A nanobody against the toxin RelE2

The target was the toxin RelE2 from Methylobacterium, possibly a single domain of it. The site lay across a helical face and an adjoining N-terminal strand.

Target sequence: MKLRFTRQALRQLDAVLAYIAERNPQGAPQVQAQIQTVTDLLRRYPQAGQVTTRPGIRRVVVVPDPYAVTYRIGPGEIVIRSVRHTARRPLA

Starting nanobody: QVQLVESGGALVQPGGSLRLSCAASGFTVSEANMRWYRQAPGKEREWVAGIYWIPDQTSYEDSVEGRFTISRDDARNTVYLQMNSLKPEDTAVYYCTKSRYSSDDYEYGDYWGQGTQVTVSS

The two are predicted to dock like this:
Amino acid sequence: MKLRFTRQALRQLDAVLAYIAERNPQGAPQVQAQIQTVTDLLRRYPQAGQVTTRPGIRRVVVVPDPYAVTYRIGPGEIVIRSVRHTARRPLA
Amino acid sequence: QVQLVESGGALVQPGGSLRLSCAASGFTVSEANMRWYRQAPGKEREWVAGIYWIPDQTSYEDSVEGRFTISRDDARNTVYLQMNSLKPEDTAVYYCTKSRYSSDDYEYGDYWGQGTQVTVSS
């Protein structure tokens, strides 16, 4: 099944990797590999993600580094809409 | 040791085509986030296109989408930029870049080639 990222999702992915690399350089390659694993999973099992409150939007949490990937299933393709850190900045 | 060598820049007429090459060594291009940037005289460097380690993920600046295609050849460890329907405003030095994510050193966009000159003149 075809899979693509929106432009915003790619910018968010870049920001996540840059943030991690700045604070934990060894963590960025691990997140890169985890994102590839999640995209491979979604190509085979598009409905693996949890349904969200937004119609048509599903969400997968990437472990052990808690990043959330949200996506929509379209005709013949999966569209990744966001990549965000789930526990980012627990401050005000 | 990471090295990036761009080639293929030339003088070409408007409407023409060129293919730029970025030969990489010291890492595997299919495992990296690879990008093309360009800089026209007196202007800031601007992003043109990117290709990701995630299969089939490419992205383009709006002004080049539909005209330029980024690709890679894993067997040759080389990234390409196919430029079609060239316009005078595409005149610039084109740079190939690699983002670094290793534990040894993180310097986003720090691995740059020396650039290749593309000139589109009527």

All structures were generated by a model, and the effects on binding were predicted from them, not measured. Numbering is sequential along each chain and follows no antibody scheme. Every substituted residue belongs to the binder.

The first trial was W53H in CDR2. Trp53 lay against target Leu13, Leu17 and Gln32, and hydrogen-bonded to that glutamine's backbone. With histidine, the binder was predicted to bind less readily. It could not be placed reliably, but a smaller, more polar ring would presumably cover the leucines less well.

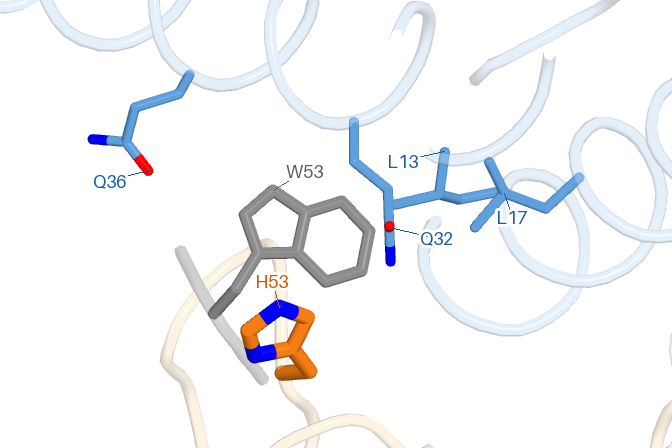
W53H, with the old side chain gray, the new one orange, and target Leu13, Leu17, Gln32 and Gln36 blue. In every panel, a dashed line is a polar contact in that particular model; the text follows the consensus of the predictions, so the two can differ.

Y101M replaced a CDR3 tyrosine resting on target Leu17 and Ala28. Against the running best, still the starting design, this was predicted to give a poorer binder. Its placement was uncertain; a flexible chain may be a poor stand-in for a flat ring.

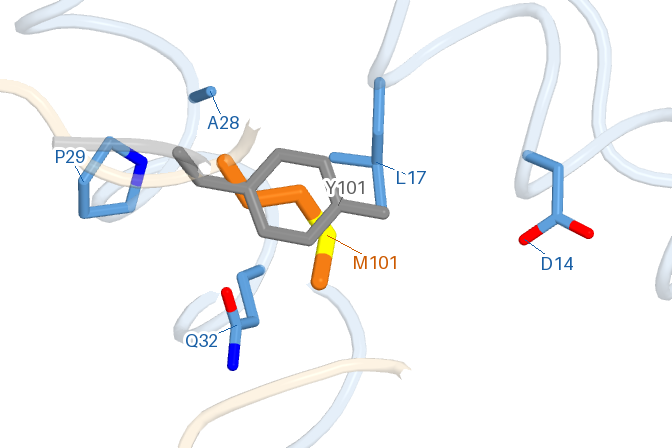
Y101M beside target Leu17, Ala28 and Gln32.

R35Y changed a CDR1 arginine that formed a salt bridge with target Asp14. In silico, it lowered affinity. No dependable pose emerged, so the contacts offered no explanation.

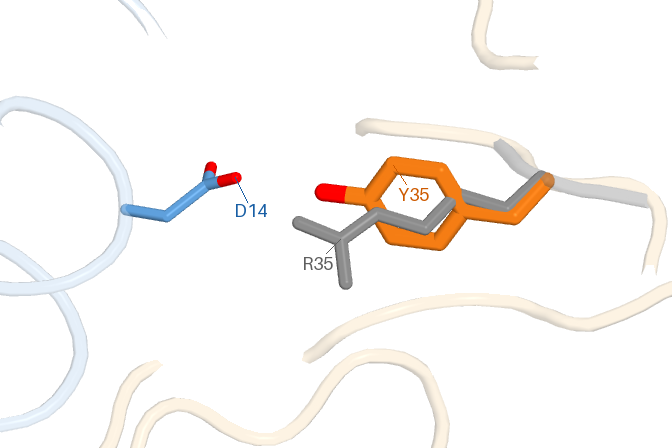
R35Y laid onto the earlier pose, beside target Asp14.

P55W replaced a CDR2 proline whose backbone hydrogen-bonded to target Arg43. The modelled interface was plausibly more stable, and the variant became the running best. Trp55 spread over target Leu3, Thr39, Asp40 and Arg43 and hydrogen-bonded to the threonine. Binder Ile54 gained contacts with target Leu13, Ile35 and Gln36, although binder Trp53 lost its hydrogen bond. The extra buried surface probably outweighed that loss.

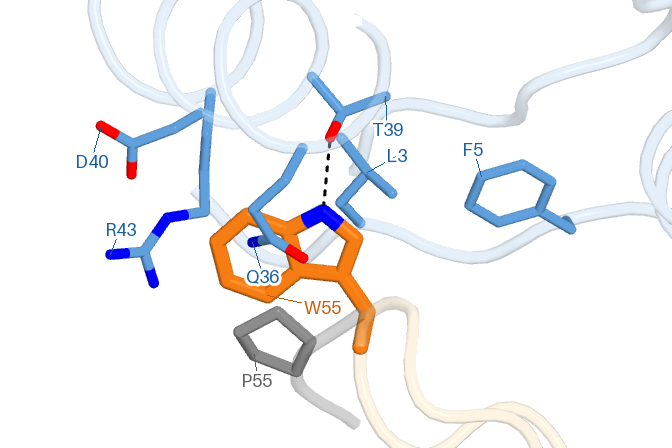
P55W beside target Leu3, Thr39, Asp40 and Arg43.

The next trial paired R35E with T58K. Arg35 still bridged to target Asp14, while Thr58 in CDR2 made no lasting contact. Predicted binding far surpassed that of the running best, and both substitutions were kept. The binder shifted, and its Glu35 formed a salt bridge with target Arg7, which also hydrogen-bonded to binder Tyr37. Target Asp14 exchanged a hydrogen bond with binder Asn33 for one with the backbone of binder Arg100. Lys58 found no steady partner. The new charge pairing may have favored a better seating, but neither substitution was tested alone.

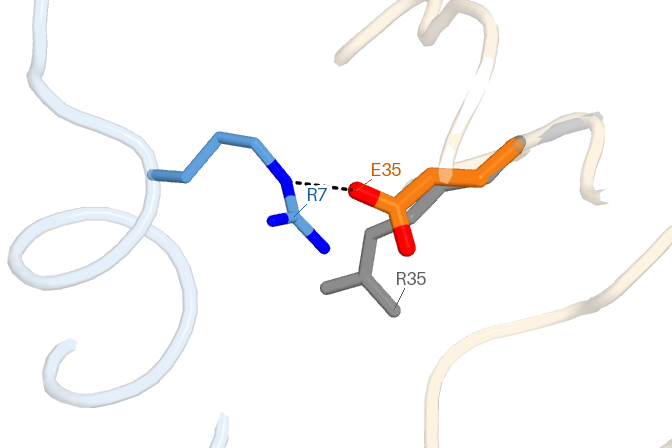
R35E beside target Arg7, with the old binder laid onto the new pose.

E31S in CDR1 and E107G in CDR3 replaced two glutamates that had no steady contact in this pose. The binder was now expected to bind more readily, and this became the running best. Neither new residue engaged the target, but binder Trp55 reached target Gln36, and binder Tyr106 hydrogen-bonded to the backbone of target Ala21. The benefit was presumably indirect, through loop shape or reduced negative charge, and could not be assigned to either substitution.

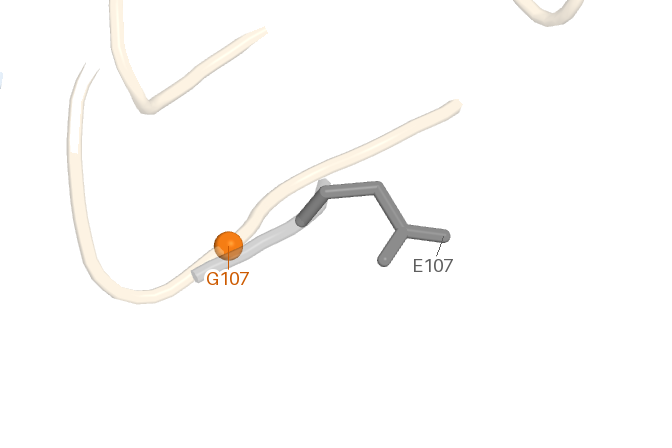
E107G, with no target residue near enough to draw.

Y52I and S99N came together. Tyr52 in CDR2 leaned on target Leu10, and Ser99 in CDR3 hydrogen-bonded to target Asp14. The pair was predicted to make a poorer binder than the running best. Ile52 still met the leucine, while Asn99 hydrogen-bonded to target Arg11 and merely lay against the aspartate. Losing either the ring or the serine's bond could have been responsible.

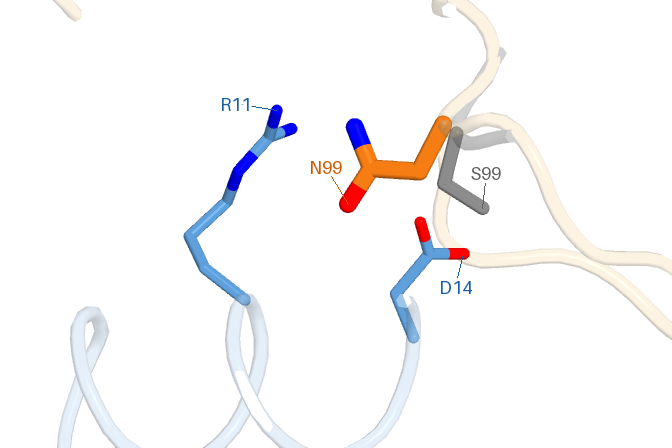
S99N beside target Arg11 and Asp14.

Y106W enlarged a CDR3 ring that touched target Ala21 and Glu22 and bonded to the alanine's backbone. Computed affinity was about the same, so the tyrosine stayed. Trp106 rested on target Ala21 and Pro25, perhaps making up in nonpolar contact for the missing hydrogen bond.

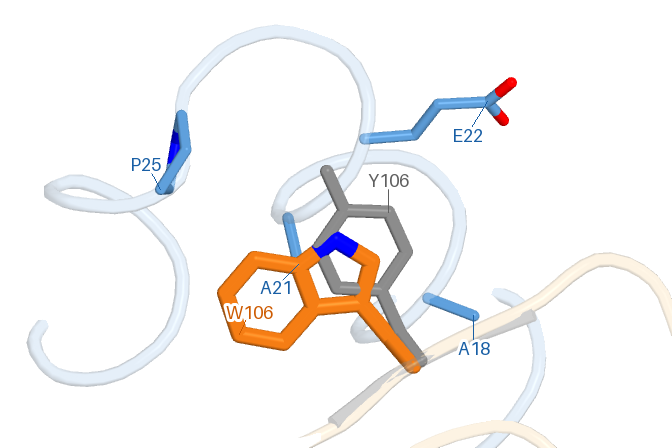
Y106W beside target Ala21, Glu22 and Pro25.

Y101W altered a residue that by now lay among target Leu17, Ala18, Ala21, Ala28 and Gln32, hydrogen-bonding to the glutamine and, through its own backbone, to target Asp14. The modelled interface was plausibly as stable as before, and the substitution was not kept. Trp101 retained the backbone bond and most of the packing, suggesting that this alanine-rich patch had room for a larger ring.

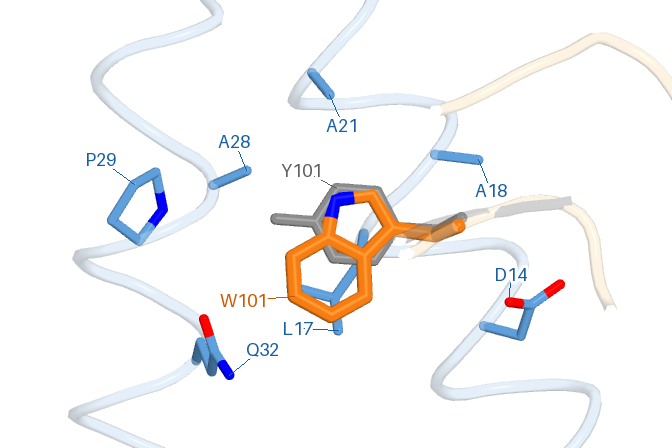
Y101W beside target Leu17, Ala18, Ala28 and Gln32.

Y101S and Y106T put small polar residues in place of two tyrosines, the first on the patch around target Leu17, the second on target Ala21 and Glu22. Predicted binding trailed far behind that of the running best. The binder moved, with its Ser101 hydrogen-bonding to target Asp14 and its Thr106 only grazing target Arg11. Lost aromatic packing was the likely cause, though each position's share was unresolved.

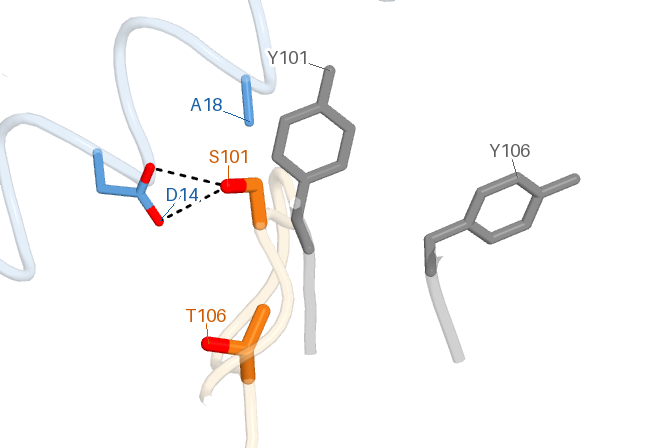
Y101S and Y106T with target Asp14 and Ala18, the old binder laid onto the new pose.

W53Y was combined with Y101K. Trp53 covered target Leu13, Leu17, Gln32 and Gln36, next to the patch under Tyr101. So changed, the binder was predicted to bind far less readily. In a shifted pose, Tyr53 only brushed target Asp14, and Lys101 scarcely reached target Asp14 and Ala18. The two original rings had probably shielded one continuous hydrophobic surface.

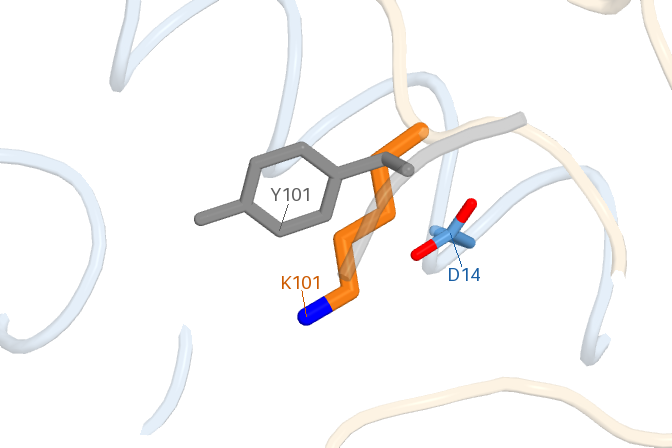
Y101K beside target Asp14, with the old binder laid onto the new pose.

Y101F removed just the hydroxyl from the tyrosine that hydrogen-bonded to target Gln32. This was predicted to leave binding essentially unchanged, and the running best stood. Phe101 lost that bond but kept the backbone bond and all the same packing partners, so the ring appeared to matter more than its hydroxyl.

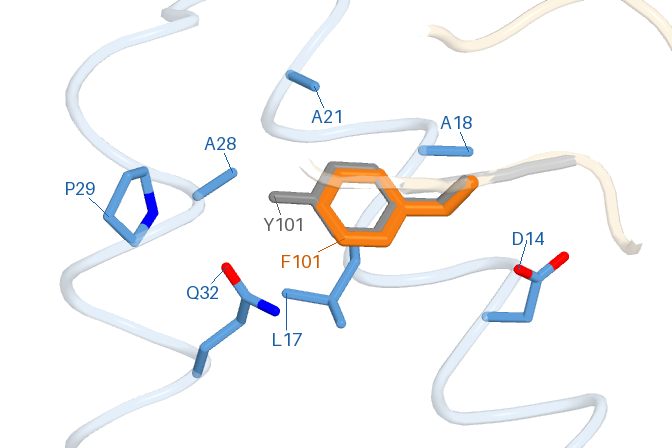
Y101F beside target Leu17, Ala21, Ala28 and Gln32.

N33V changed a CDR1 asparagine in only glancing contact with target Leu10 and Asp14. In silico, affinity fell sharply. The variant had no trustworthy pose, and such light contacts did not explain the result. A branched, nonpolar side chain may have disturbed the neighboring loops.

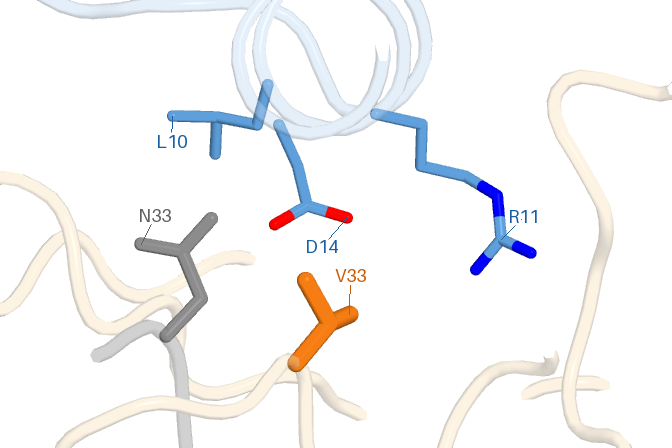
N33V beside target Leu10, Arg11 and Asp14.

Y101H exchanged the tyrosine covering target Leu17 and the nearby alanines for histidine. The modelled interface was plausibly much less stable. The binder shifted, and His101 retained only target Ala18. Aromatic character alone seemed insufficient: the patch apparently needed a larger, more hydrophobic ring.

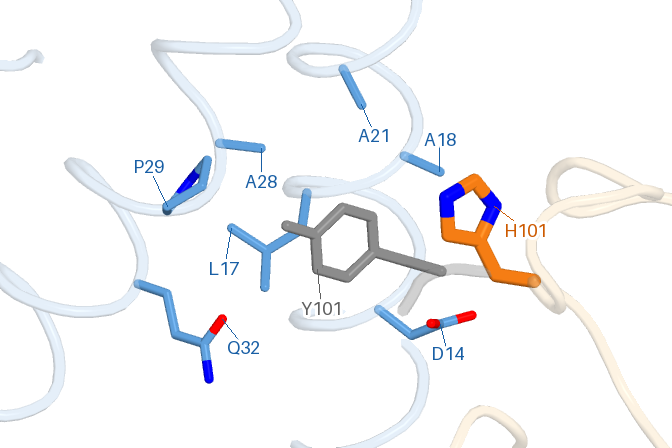
Y101H beside target Leu17, Ala18, Ala21 and Ala28.

W53T and Q57F altered two CDR2 residues. Trp53 sat on target Leu13 and Leu17, while Gln57 lay along target Arg4 and Phe5, hydrogen-bonding to the latter's backbone. Predicted binding fell far short of the running best. No reliable pose was found, but threonine offers little surface and a phenyl ring cannot replace an amide's hydrogen bond, so either could have contributed.

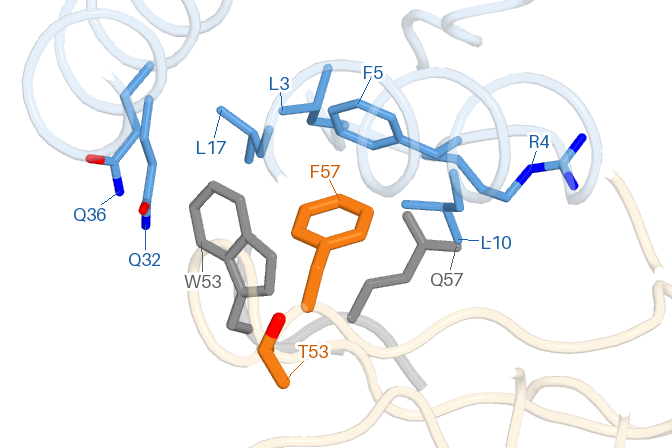
W53T and Q57F with target Arg4, Phe5, Leu17 and Gln32.

R100I replaced a CDR3 arginine that lay over target Ala18, formed a salt bridge with target Glu22 and bonded through its backbone to target Asp14. The binder was now expected to bind much less readily. Ile100 only skimmed target Asp14 and Gln32, and binder Tyr106 lost its hold on target Ala21. The arginine probably helped fasten the whole loop to the helix.

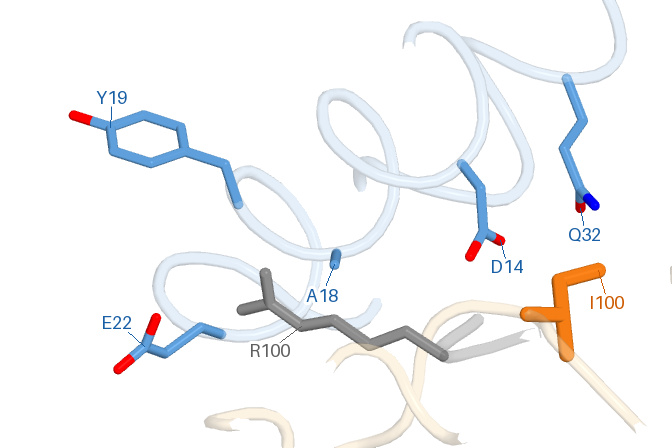
R100I beside target Asp14, Ala18 and Glu22.

Y101K was then tried alone, replacing the ring on the target's leucine and alanine patch. Against the running best, it was predicted to make a far poorer binder. The pose changed, Lys101 lay against target Asp14, and binder Trp53 came away from target Leu13 and Gln32. A flexible, charged chain presumably could not fill the ring's nonpolar seat.

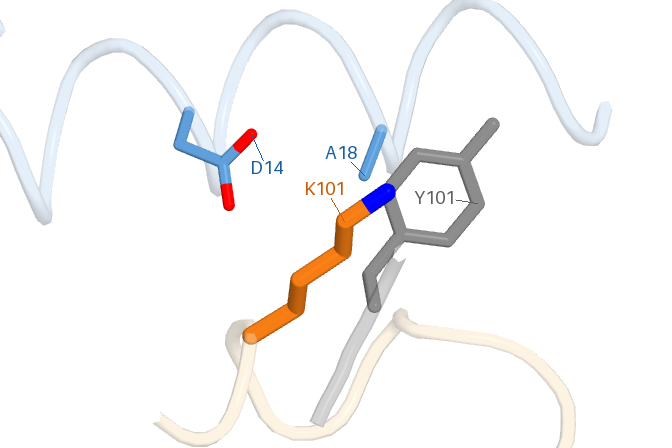
Y101K with target Asp14 and Ala18, the old binder laid onto the new pose.

W55G was paired with Y106E. Trp55 covered target Gln36, Thr39 and Asp40, and Tyr106 met target Ala21 and Glu22. Computed affinity dropped steeply. Neither new residue held a steady contact. Losing two rings probably uncovered much of the site, and the glutamate may have been repelled by target Glu22, but these effects could not be separated.

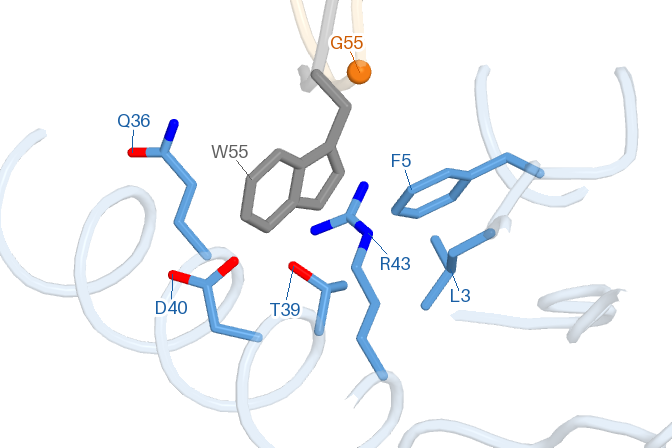
W55G beside target Gln36, Thr39 and Asp40.

Q57E put a carboxylate in place of the amide bonded to the backbone of target Phe5. The predicted interface was plausibly far less stable. Glu57 made only slight contact with target Leu3, and binder Ile54 left target Phe5. Glutamate has nearly glutamine's shape but a charged side chain with no hydrogen-bond donor, which likely suited the strand's edge poorly.

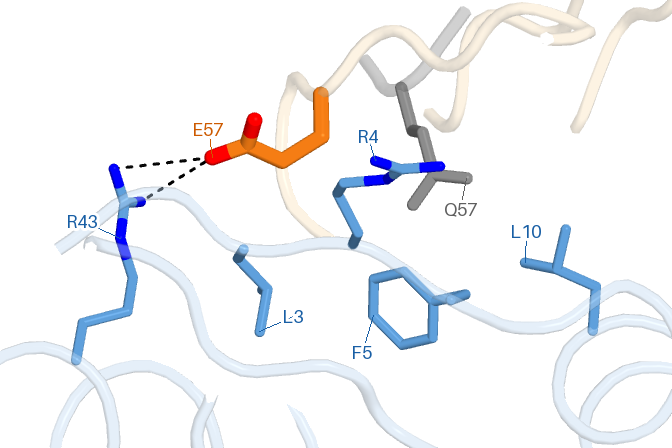
Q57E beside target Leu3, Arg4 and Phe5.

The best design overall came from the sixth trial and carried E31S, R35E, P55W, T58K and E107G. It was predicted to bind far better than the starting nanobody, with a confidently modelled interface.

Final sequence: QVQLVESGGALVQPGGSLRLSCAASGFTVSSANMEWYRQAPGKEREWVAGIYWIWDQKSYEDSVEGRFTISRDDARNTVYLQMNSLKPEDTAVYYCTKSRYSSDDYGYGDYWGQGTQVTVSS

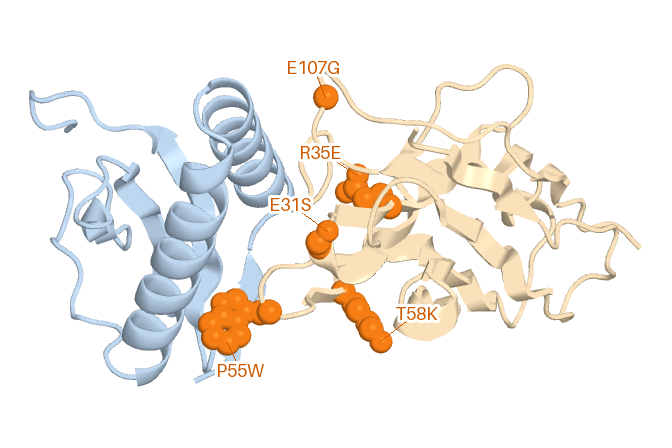
The final complex, with the target pale blue, the binder pale orange and side chains that differ from the start as orange spheres.

Against this target, the predictions favored broad rings across the helices: tryptophan at binder position 53 over target Leu13 and Leu17, tryptophan at 55 over target Thr39, and tyrosine, phenylalanine or tryptophan at 101 on the alanine-rich patch. Tyrosine or tryptophan served at 106. Around these, they favored specific polar partners: binder Gln57 for the target strand, binder Arg100 for target Glu22 and, on the evidence of paired substitutions only, binder Glu35 for target Arg7 and binder Ser99 for target Asp14, alongside binder Tyr52 on target Leu10. Binder Asn33 was best retained despite its light contacts. The predictions argued against small, flexible or charged replacements for the rings, an acid at binder position 57, and branched nonpolar residues at 33 or 100.